The surface covered by this nanobody on its target, a bacterial ferredoxin, comprised a cysteine-bearing loop with an exposed methionine, a short acidic helix carrying a leucine, and the C-terminal tail. All structures were computed, and each outcome describes how binding was predicted to change, with nothing measured.

Target sequence: MPSITFVHPDGRAQRIDGGDGESAMQAATRHDVNGILAECGGNAMCATCHVYVDEDWLARLPAMGDDEDALLDGAAAERRANSRLSCQIKLAADLDGLVLNLPDRQL

Starting nanobody: QLQLVESGGGLVQAGGSLRLSCTASGSTSWMGWFRQGPGKEREFVAYILVLIGSTYYADSVKGRFTISRDNAKNTLYLQMNSLKSEDTAVYYCAAIPATPELKLVWGKGTRVTVSS

This is the structural model for those sequences.
Amino acid sequence: MPSITFVHPDGRAQRIDGGDGESAMQAATRHDVNGILAECGGNAMCATCHVYVDEDWLARLPAMGDDEDALLDGAAAERRANSRLSCQIKLAADLDGLVLNLPDRQL
Amino acid sequence: QLQLVESGGGLVQAGGSLRLSCTASGSTSWMGWFRQGPGKEREFVAYILVLIGSTYYADSVKGRFTISRDNAKNTLYLQMNSLKSEDTAVYYCAAIPATPELKLVWGKGTRVTVSS
């Protein structure tokens, strides 16, 4: 089972186990990862699942789609080069150990 | 299939106002406005989260534009005040259907021209 580490804005790291084919957002919701992700109800319907992908992992993710790119420009926290929507990151064995930094707000 | 129909664009003098409307054919979880000026990339303008009513604005429009929604009419509005020539663009309504799949649906756009 691929593991994910969420780094909170205060620096606290929270490691959880995800499932193959599950999105990073879905795994975060199942484990009640504290933060604004819970505000959207656990589905990718509100497009507020913004994360900053750790530098060491960024190149391993699949390319961003046009819809994700457009929605990231509306993210409440600043868009950076390593911004992704966690609902678009599908977990698999090659992402075991993925590190995602949570922004300081989603709303 | 979710469809979005925009209206309200037109020609207006700098300092003037326009109100854009966008009616959705079905339930949405997120609605917003983007714009694309001549020779520019499309840029975000504002959004509203349908369930909780939270809004967010691009810095370039804060204090001048107000996004709102009429839930009964399933209609999104953008009140644009103190318009500047930089606001000249095609304005696109966008929405995410109230479904599990993240899919951004786009309107055809409505043109706003701000003359000096």
């Amino acid at each position: 089972m691929p593991s994910i580490t969420f780094v909170h804005p205060d620096g606290r790291a929270q490691r959880i186990d995800g499932g193959d084919g599950e999105s990073a957002m879905q795994a975060a919701t199942r484990h009640d990862v504290n933060g604004i992700l819970a505000e959207c109800g656990g589905n990718a319907m509100c497009a507020t699942c913004h994360v900053y992908v750790d530098e060491d992992w960024l190149a391993r993710l699949p390319a961003m789609g046009d819809d994700e790119d457009a929605l990231l420009d509306g993210a409440a926290a600043e868009r950076r080069a390593n911004s992704r929507l966690s609902c678009q990151i599908k977990l698999a064995a090659d992402l075991d150990g993925l590190v995602l930094n949570l922004p300081d707000r989603q709303l | 299939q979710l469809q979005l129909v925009e209206s309200g664009g037109g020609l207006v003098q700098a300092g003037g106002s326009l109100r854009l409307s966008c009616t959705a054919s079905g339930s949405t979880s997120w609605m917003g406005w983007f714009r694309q000026g001549p020779g520019k990339e499309r840029e975000f303008v504002a959004y509203i989260l349908v369930l909780i009513g939270s809004t967010y604005y691009a810095d370039s429009v804060k204090g001048r534009f107000t996004i709102s929604r009429d839930n009964a009419k399933n209609t999104l509005y953008l009140q644009m005040n103190s318009l500047k020539s930089e606001d000249t663009a095609v304005y696109y309504c966008a929405a995410i259907p109230a479904t599990p799949e993240l899919k951004l649906v786009w309107g055809k756009g409505t043109r706003v021209t701000v003359s000096s």

Residues were numbered sequentially along each chain, not by an antibody scheme. At the outset, binder S29, L49 and I96 met the target loop around M45 and C46, while binder I52 reached the tail at L107. Binder W30, F34, F44, Y47, Y56, L102, L104 and W106 lined the target from D67 to A76. Each step was made on the running best, initially this design.

Step 1, K103H in the binder's CDR3, left predicted binding essentially unchanged. Lysine and histidine each only grazed target D67, which suggested that the lysine's charge contributed little despite the nearby acid. The mutation was not kept.

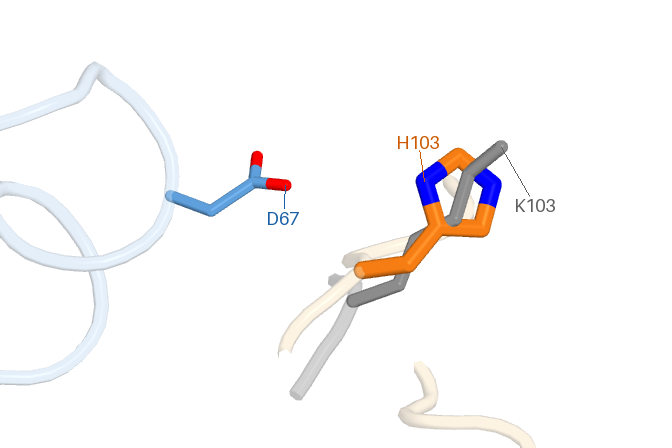
K103H beside target D67, with the old side chain in gray, the new one in orange and target residues in blue. Each close-up shows one of several predicted models, with close polar atoms joined by dashes; some don't hold up in repeat predictions, and the text doesn't count them.

Step 2 tried A98L, also in CDR3, and made no appreciable difference to the prediction. The alanine had no consistent partner, and the longer leucine merely brushed target N43. The added hydrophobic surface apparently found little to cover, and the starting design remained the running best.

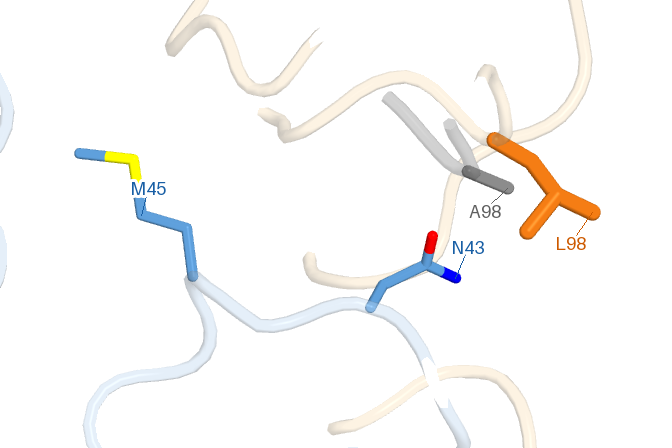
A98L with target N43 and M45.

In step 3, Y56V, just past CDR2, gave a predicted gain. The tyrosine had rested against target G74 and A76, whereas valine only skimmed G74 and L107. Elsewhere, binder S54 came to lie against target L107, and binder S29 lost its packing with target M45. The lighter contacts alone did not explain the gain, though a smaller side chain may have let CDR2 settle nearer the tail. This design became the running best.

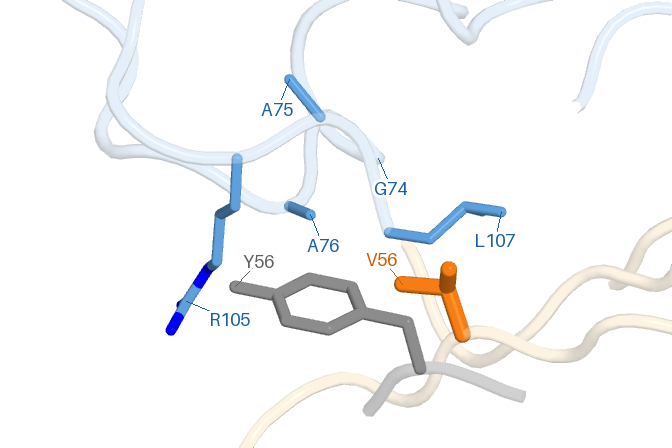
Y56V with target G74, A76 and L107.

Step 4, Y47L at the base of CDR2, produced a large predicted loss. Leucine still met target G74, as the tyrosine had, but the nanobody shifted. Binder L102 moved from target L71 and Q88 to N43 and A44, and binder L49 left target L107. Glycine exposes backbone on which a flat ring can lie, and a branched side chain may have been a poor substitute. Y47 was retained.

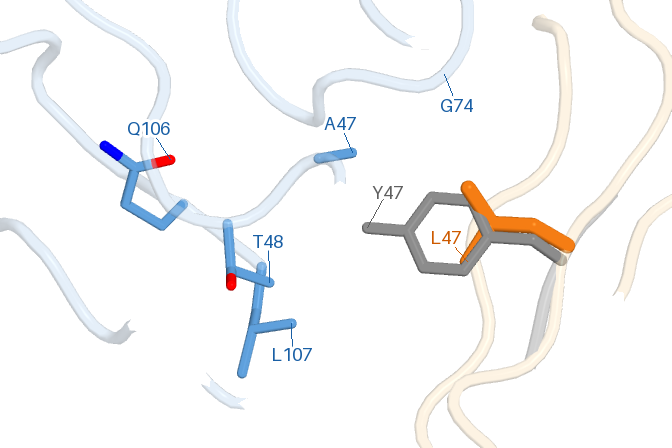
Y47L among target A47, T48, G74 and L107.

Step 5 combined Y47F/P100D/L102Y, which was expected to hurt binding and was dropped. Lacking the hydroxyl, binder F47 lay against target A47 instead of G74. In CDR3, D100 exchanged the proline's faint contact with target M45 for one with N43. Binder Y102 hydrogen-bonded to the backbone of target N43 and covered N43 to M45, but gave up the leucine's contacts with L71 and Q88. The new bond may not have repaid that loss, although no single mutation could be blamed.

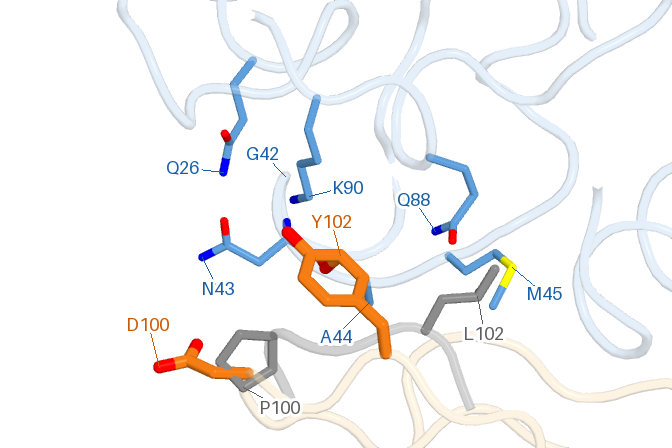
L102Y and P100D with target N43, A44, M45 and Q88.

With S29M/I96T/K103H, step 6 was expected to yield a stronger binder. In CDR1, S29 had been left without a lasting contact, and methionine now reached target C40 and M45. In CDR3, T96 lay against target M45 where isoleucine had met L71, while H103 stayed peripheral. Binder V56 also gained target A76, and binder L102 gained target E68. Closer enclosure of the nonpolar target M45 was a plausible cause, particularly as K103H alone had been neutral, but the contributions were not separated. All three mutations joined Y56V in the running best.

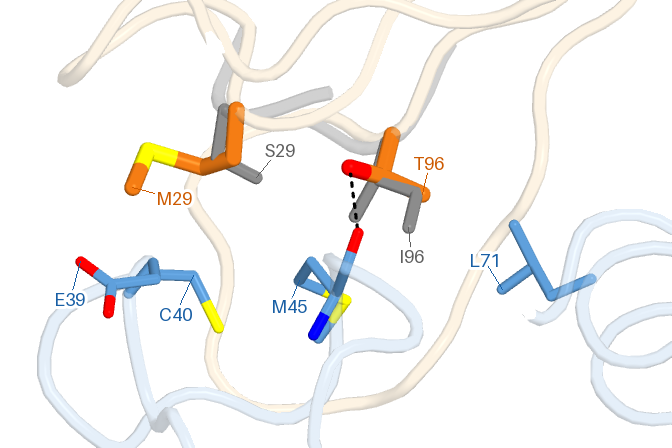
I96T and S29M with target C40, M45 and L71.

Step 7, S54I in CDR2, brought a predicted loss. Isoleucine contacted target L107 just as serine had, so it won no new partner, and neighbouring binder V56 lost target A76. The extra bulk may have disturbed the seating of this segment, and the serine stayed.

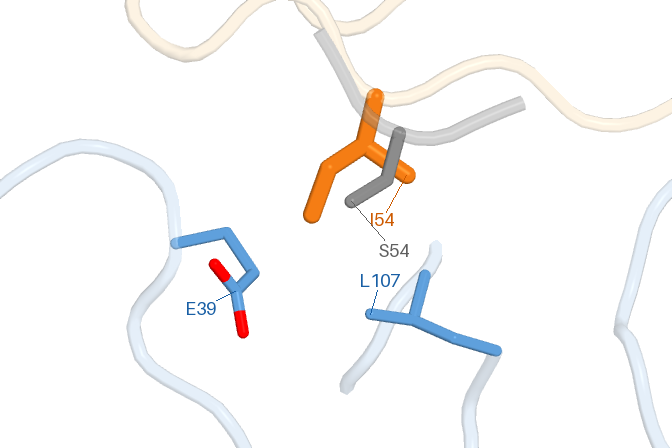
S54I with target E39 and L107.

Step 8 introduced M29S/P100D/H103K and was expected to weaken binding. Serine at binder position 29 made only glancing contacts where methionine had pressed against target C40 and M45. Binder D100 kept just the N43 portion of the proline's light contact with the target loop, position 103 remained marginal, and binder L102 lost target D67. The result fitted a useful role for M29, but the aspartate could also have been responsible. The running best was unchanged.

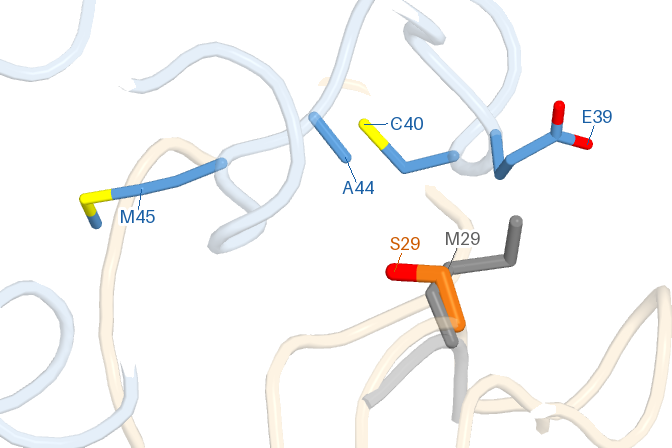
M29S with target C40, A44 and M45.

For step 9, Y47A/L51G/I52P, the prediction was a loss, and the set was discarded. Alanine could not reach target G74 as the tyrosine had. In CDR2, glycine removed a slight contact with target E39, and proline loosened the packing that isoleucine had made there. Binder L49 also came off target C46, although binder T96 gained target L71. Both the smaller side chains and an altered loop backbone could have contributed.

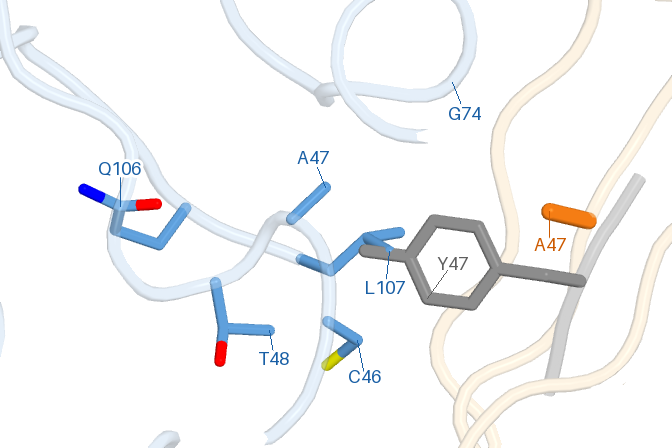
Y47A with target C46, A47, T48 and G74.

Step 10, L49I/I52T/E101Y, was expected to give a weaker binder. Binder I49 kept the leucine's contact with target C46 and added E39, and binder T52 and S54 both formed hydrogen bonds to that glutamate. Position 101 in CDR3 hardly reached target M45 before or after. These contacts did not account for the loss, though exposed hydrogen bonds often gain little because they replace bonds to water. None of the mutations was adopted.

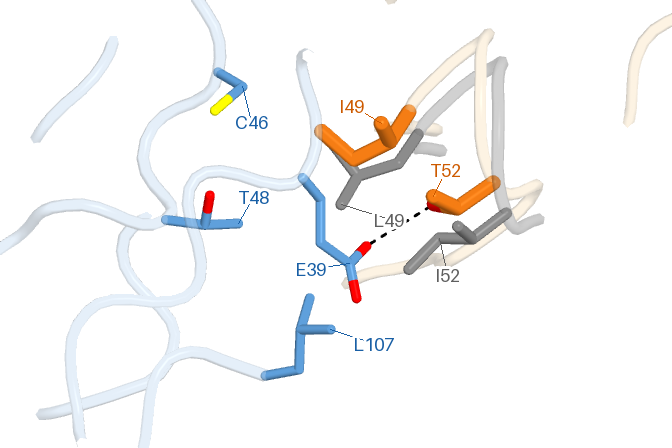
L49I and I52T with target E39, C46 and T48.

In step 11, L49F alone caused a large predicted loss. The leucine had sat against target C46, whereas the phenylalanine met T48 instead, and binder V56 lost target A76. Both side chains are hydrophobic, so size and shape probably mattered here, with the rigid ring unable to take the leucine's place beside the loop. The running best kept L49.

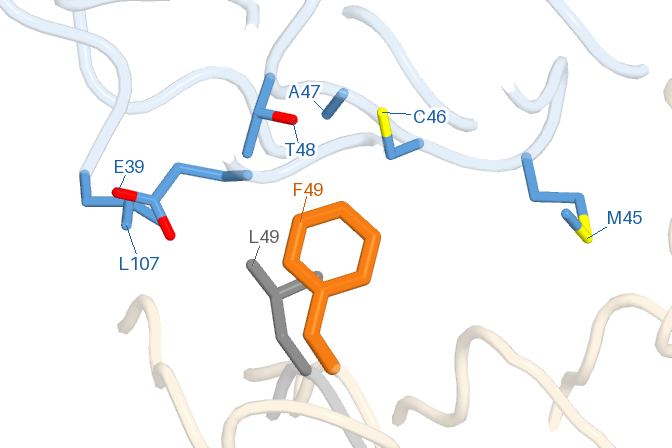
L49F with target M45, C46, A47 and T48.

Step 12 made W30Y/L49A/S54I, a combination expected to hurt severely, and it was set aside. Previously, binder W30 had bridged target C46 and L71, binder L49 had met target C46, and binder S54 had met target L107. The mutant could not be placed reliably on the target, so its contacts were unknown. Shrinking two side chains around target C46 may have undermined the interface, and S54I had already been unfavorable alone.

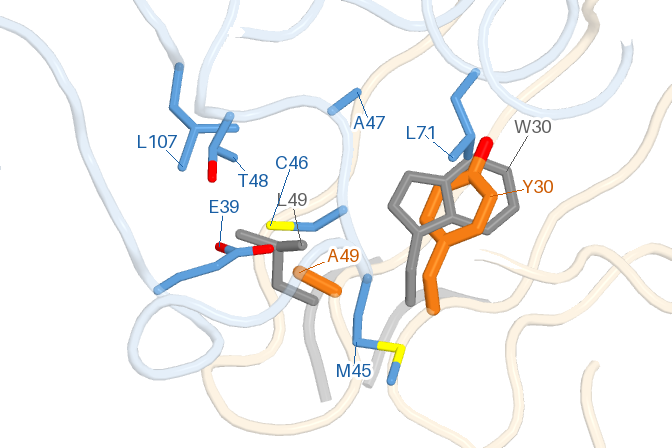
W30Y and L49A with target C46, T48 and L71.

L49D/T96L/L104H, in step 13, led to a steep predicted loss and was not carried forward. No dependable binding arrangement emerged. In the running best, binder L49 and T96 had covered target C46 and M45, while binder L104 had lain against target D67 and L71, its backbone hydrogen-bonded to D67. Replacing two interface leucines with charged or polar groups was a likely cost, but the effect of T96L could not be distinguished from theirs.

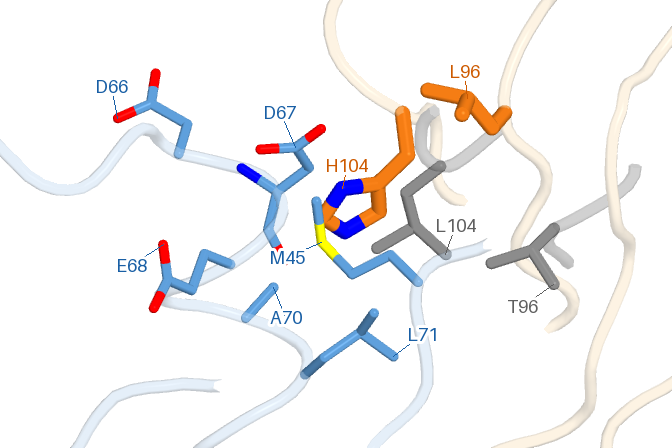
L104H and T96L with target M45, D67 and L71.

Step 14, T99W in CDR3, was expected to hurt. Tryptophan settled against target N43, where threonine had only skirted N43 and M45. However, binder L49 lost target C46, and binder L102 lost target M45 and D67. The large ring seemed to gain a contact at the rim at the expense of more central ones, and T99 was kept.

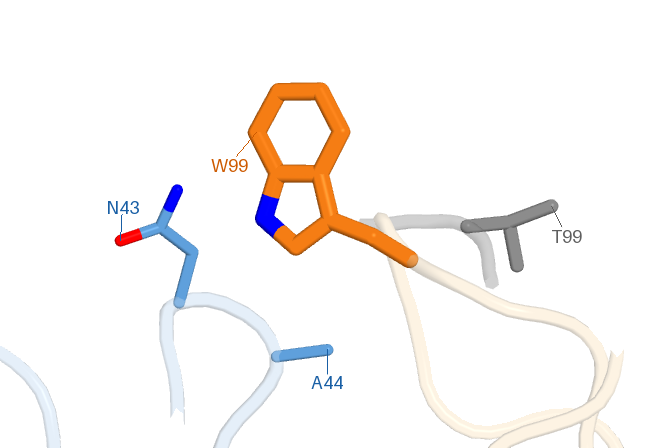
T99W with target N43 and A44, the old binder laid onto the new pose.

Step 15 tested W30Y/Y47H/T96I, and a much weaker binder was predicted. Binder Y30 held target L71 but lacked the tryptophan's contact with C46, binder H47 stayed on target G74, and binder I96 turned from target M45 to L71. Binder L49, S54 and V56 lost target C46, L107 and A76, respectively, although binder I52 picked up L107. Withdrawal from target M45 and C46 offered a possible explanation for the combined effect. The running best stood.

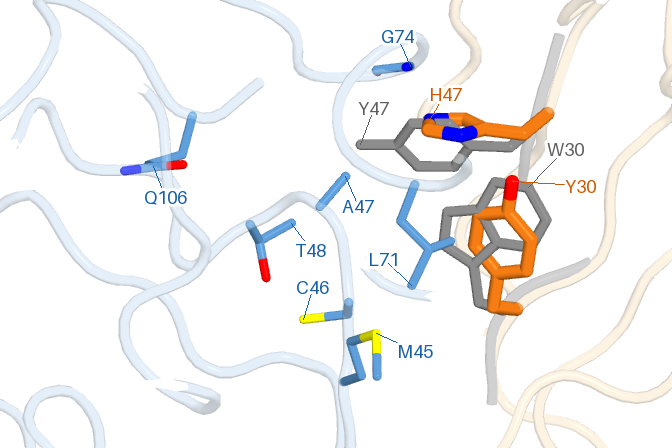
Y47H and W30Y with target C46, L71 and G74.

In step 16, V56S resulted in a large predicted loss and was rejected. Valine had by then been contacting both target A76 and L107, whereas serine only brushed G74, and binder L102 lost target L71. Taken with the earlier replacement of tyrosine, this suggested a preference for a compact nonpolar group, serine being too small or polar and tyrosine too large.

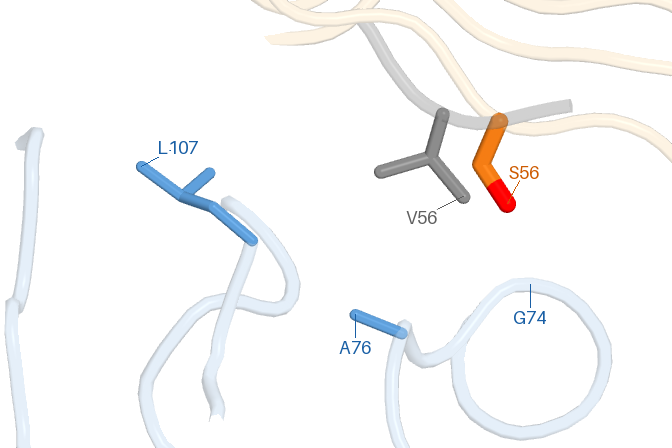
V56S with target G74, A76 and L107.

The best design overall was that of step 6, carrying S29M/Y56V/I96T/K103H. It was expected to be a much stronger binder than the starting nanobody, and its interface was modelled with moderate confidence.

Final nanobody: QLQLVESGGGLVQAGGSLRLSCTASGSTMWMGWFRQGPGKEREFVAYILVLIGSTVYADSVKGRFTISRDNAKNTLYLQMNSLKSEDTAVYYCAATPATPELHLVWGKGTRVTVSS

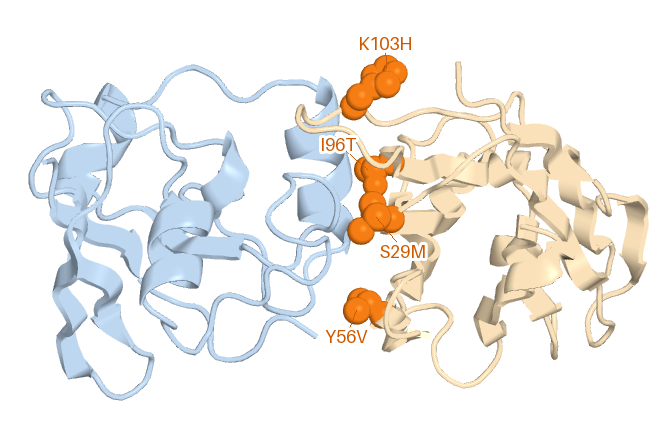
The final complex, with the target in pale blue, the binder in pale orange and the side chains that differ from the start as orange spheres.

The predictions favored a closely fitted, largely nonpolar binding face. On the target loop, they favored a long, flexible M29 and a small T96 around target M45, introduced together, with the broad ring of W30 and the aliphatic L49 against target C46. Along the helix, the preferred design used Y47 over target G74, and L102 and L104 around target L71, with a backbone hydrogen bond from L104 to target D67. Binder F34, F44 and W106 added aromatic contacts that were never varied. Near the tail, the predictions favored a small S54 beside target L107 and a compact, hydrophobic V56 against target A76 and L107. Binder positions 98 and 103 tolerated the substitutions tried.

The single changes most clearly disfavored in the binder were leucine at 47, phenylalanine at 49 and serine at 56, followed by added bulk at 54 or 99. Combinations that shrank W30 or made interface leucines polar also fared badly, and those that added hydrogen bonds to target E39 or N43 still lowered predicted binding.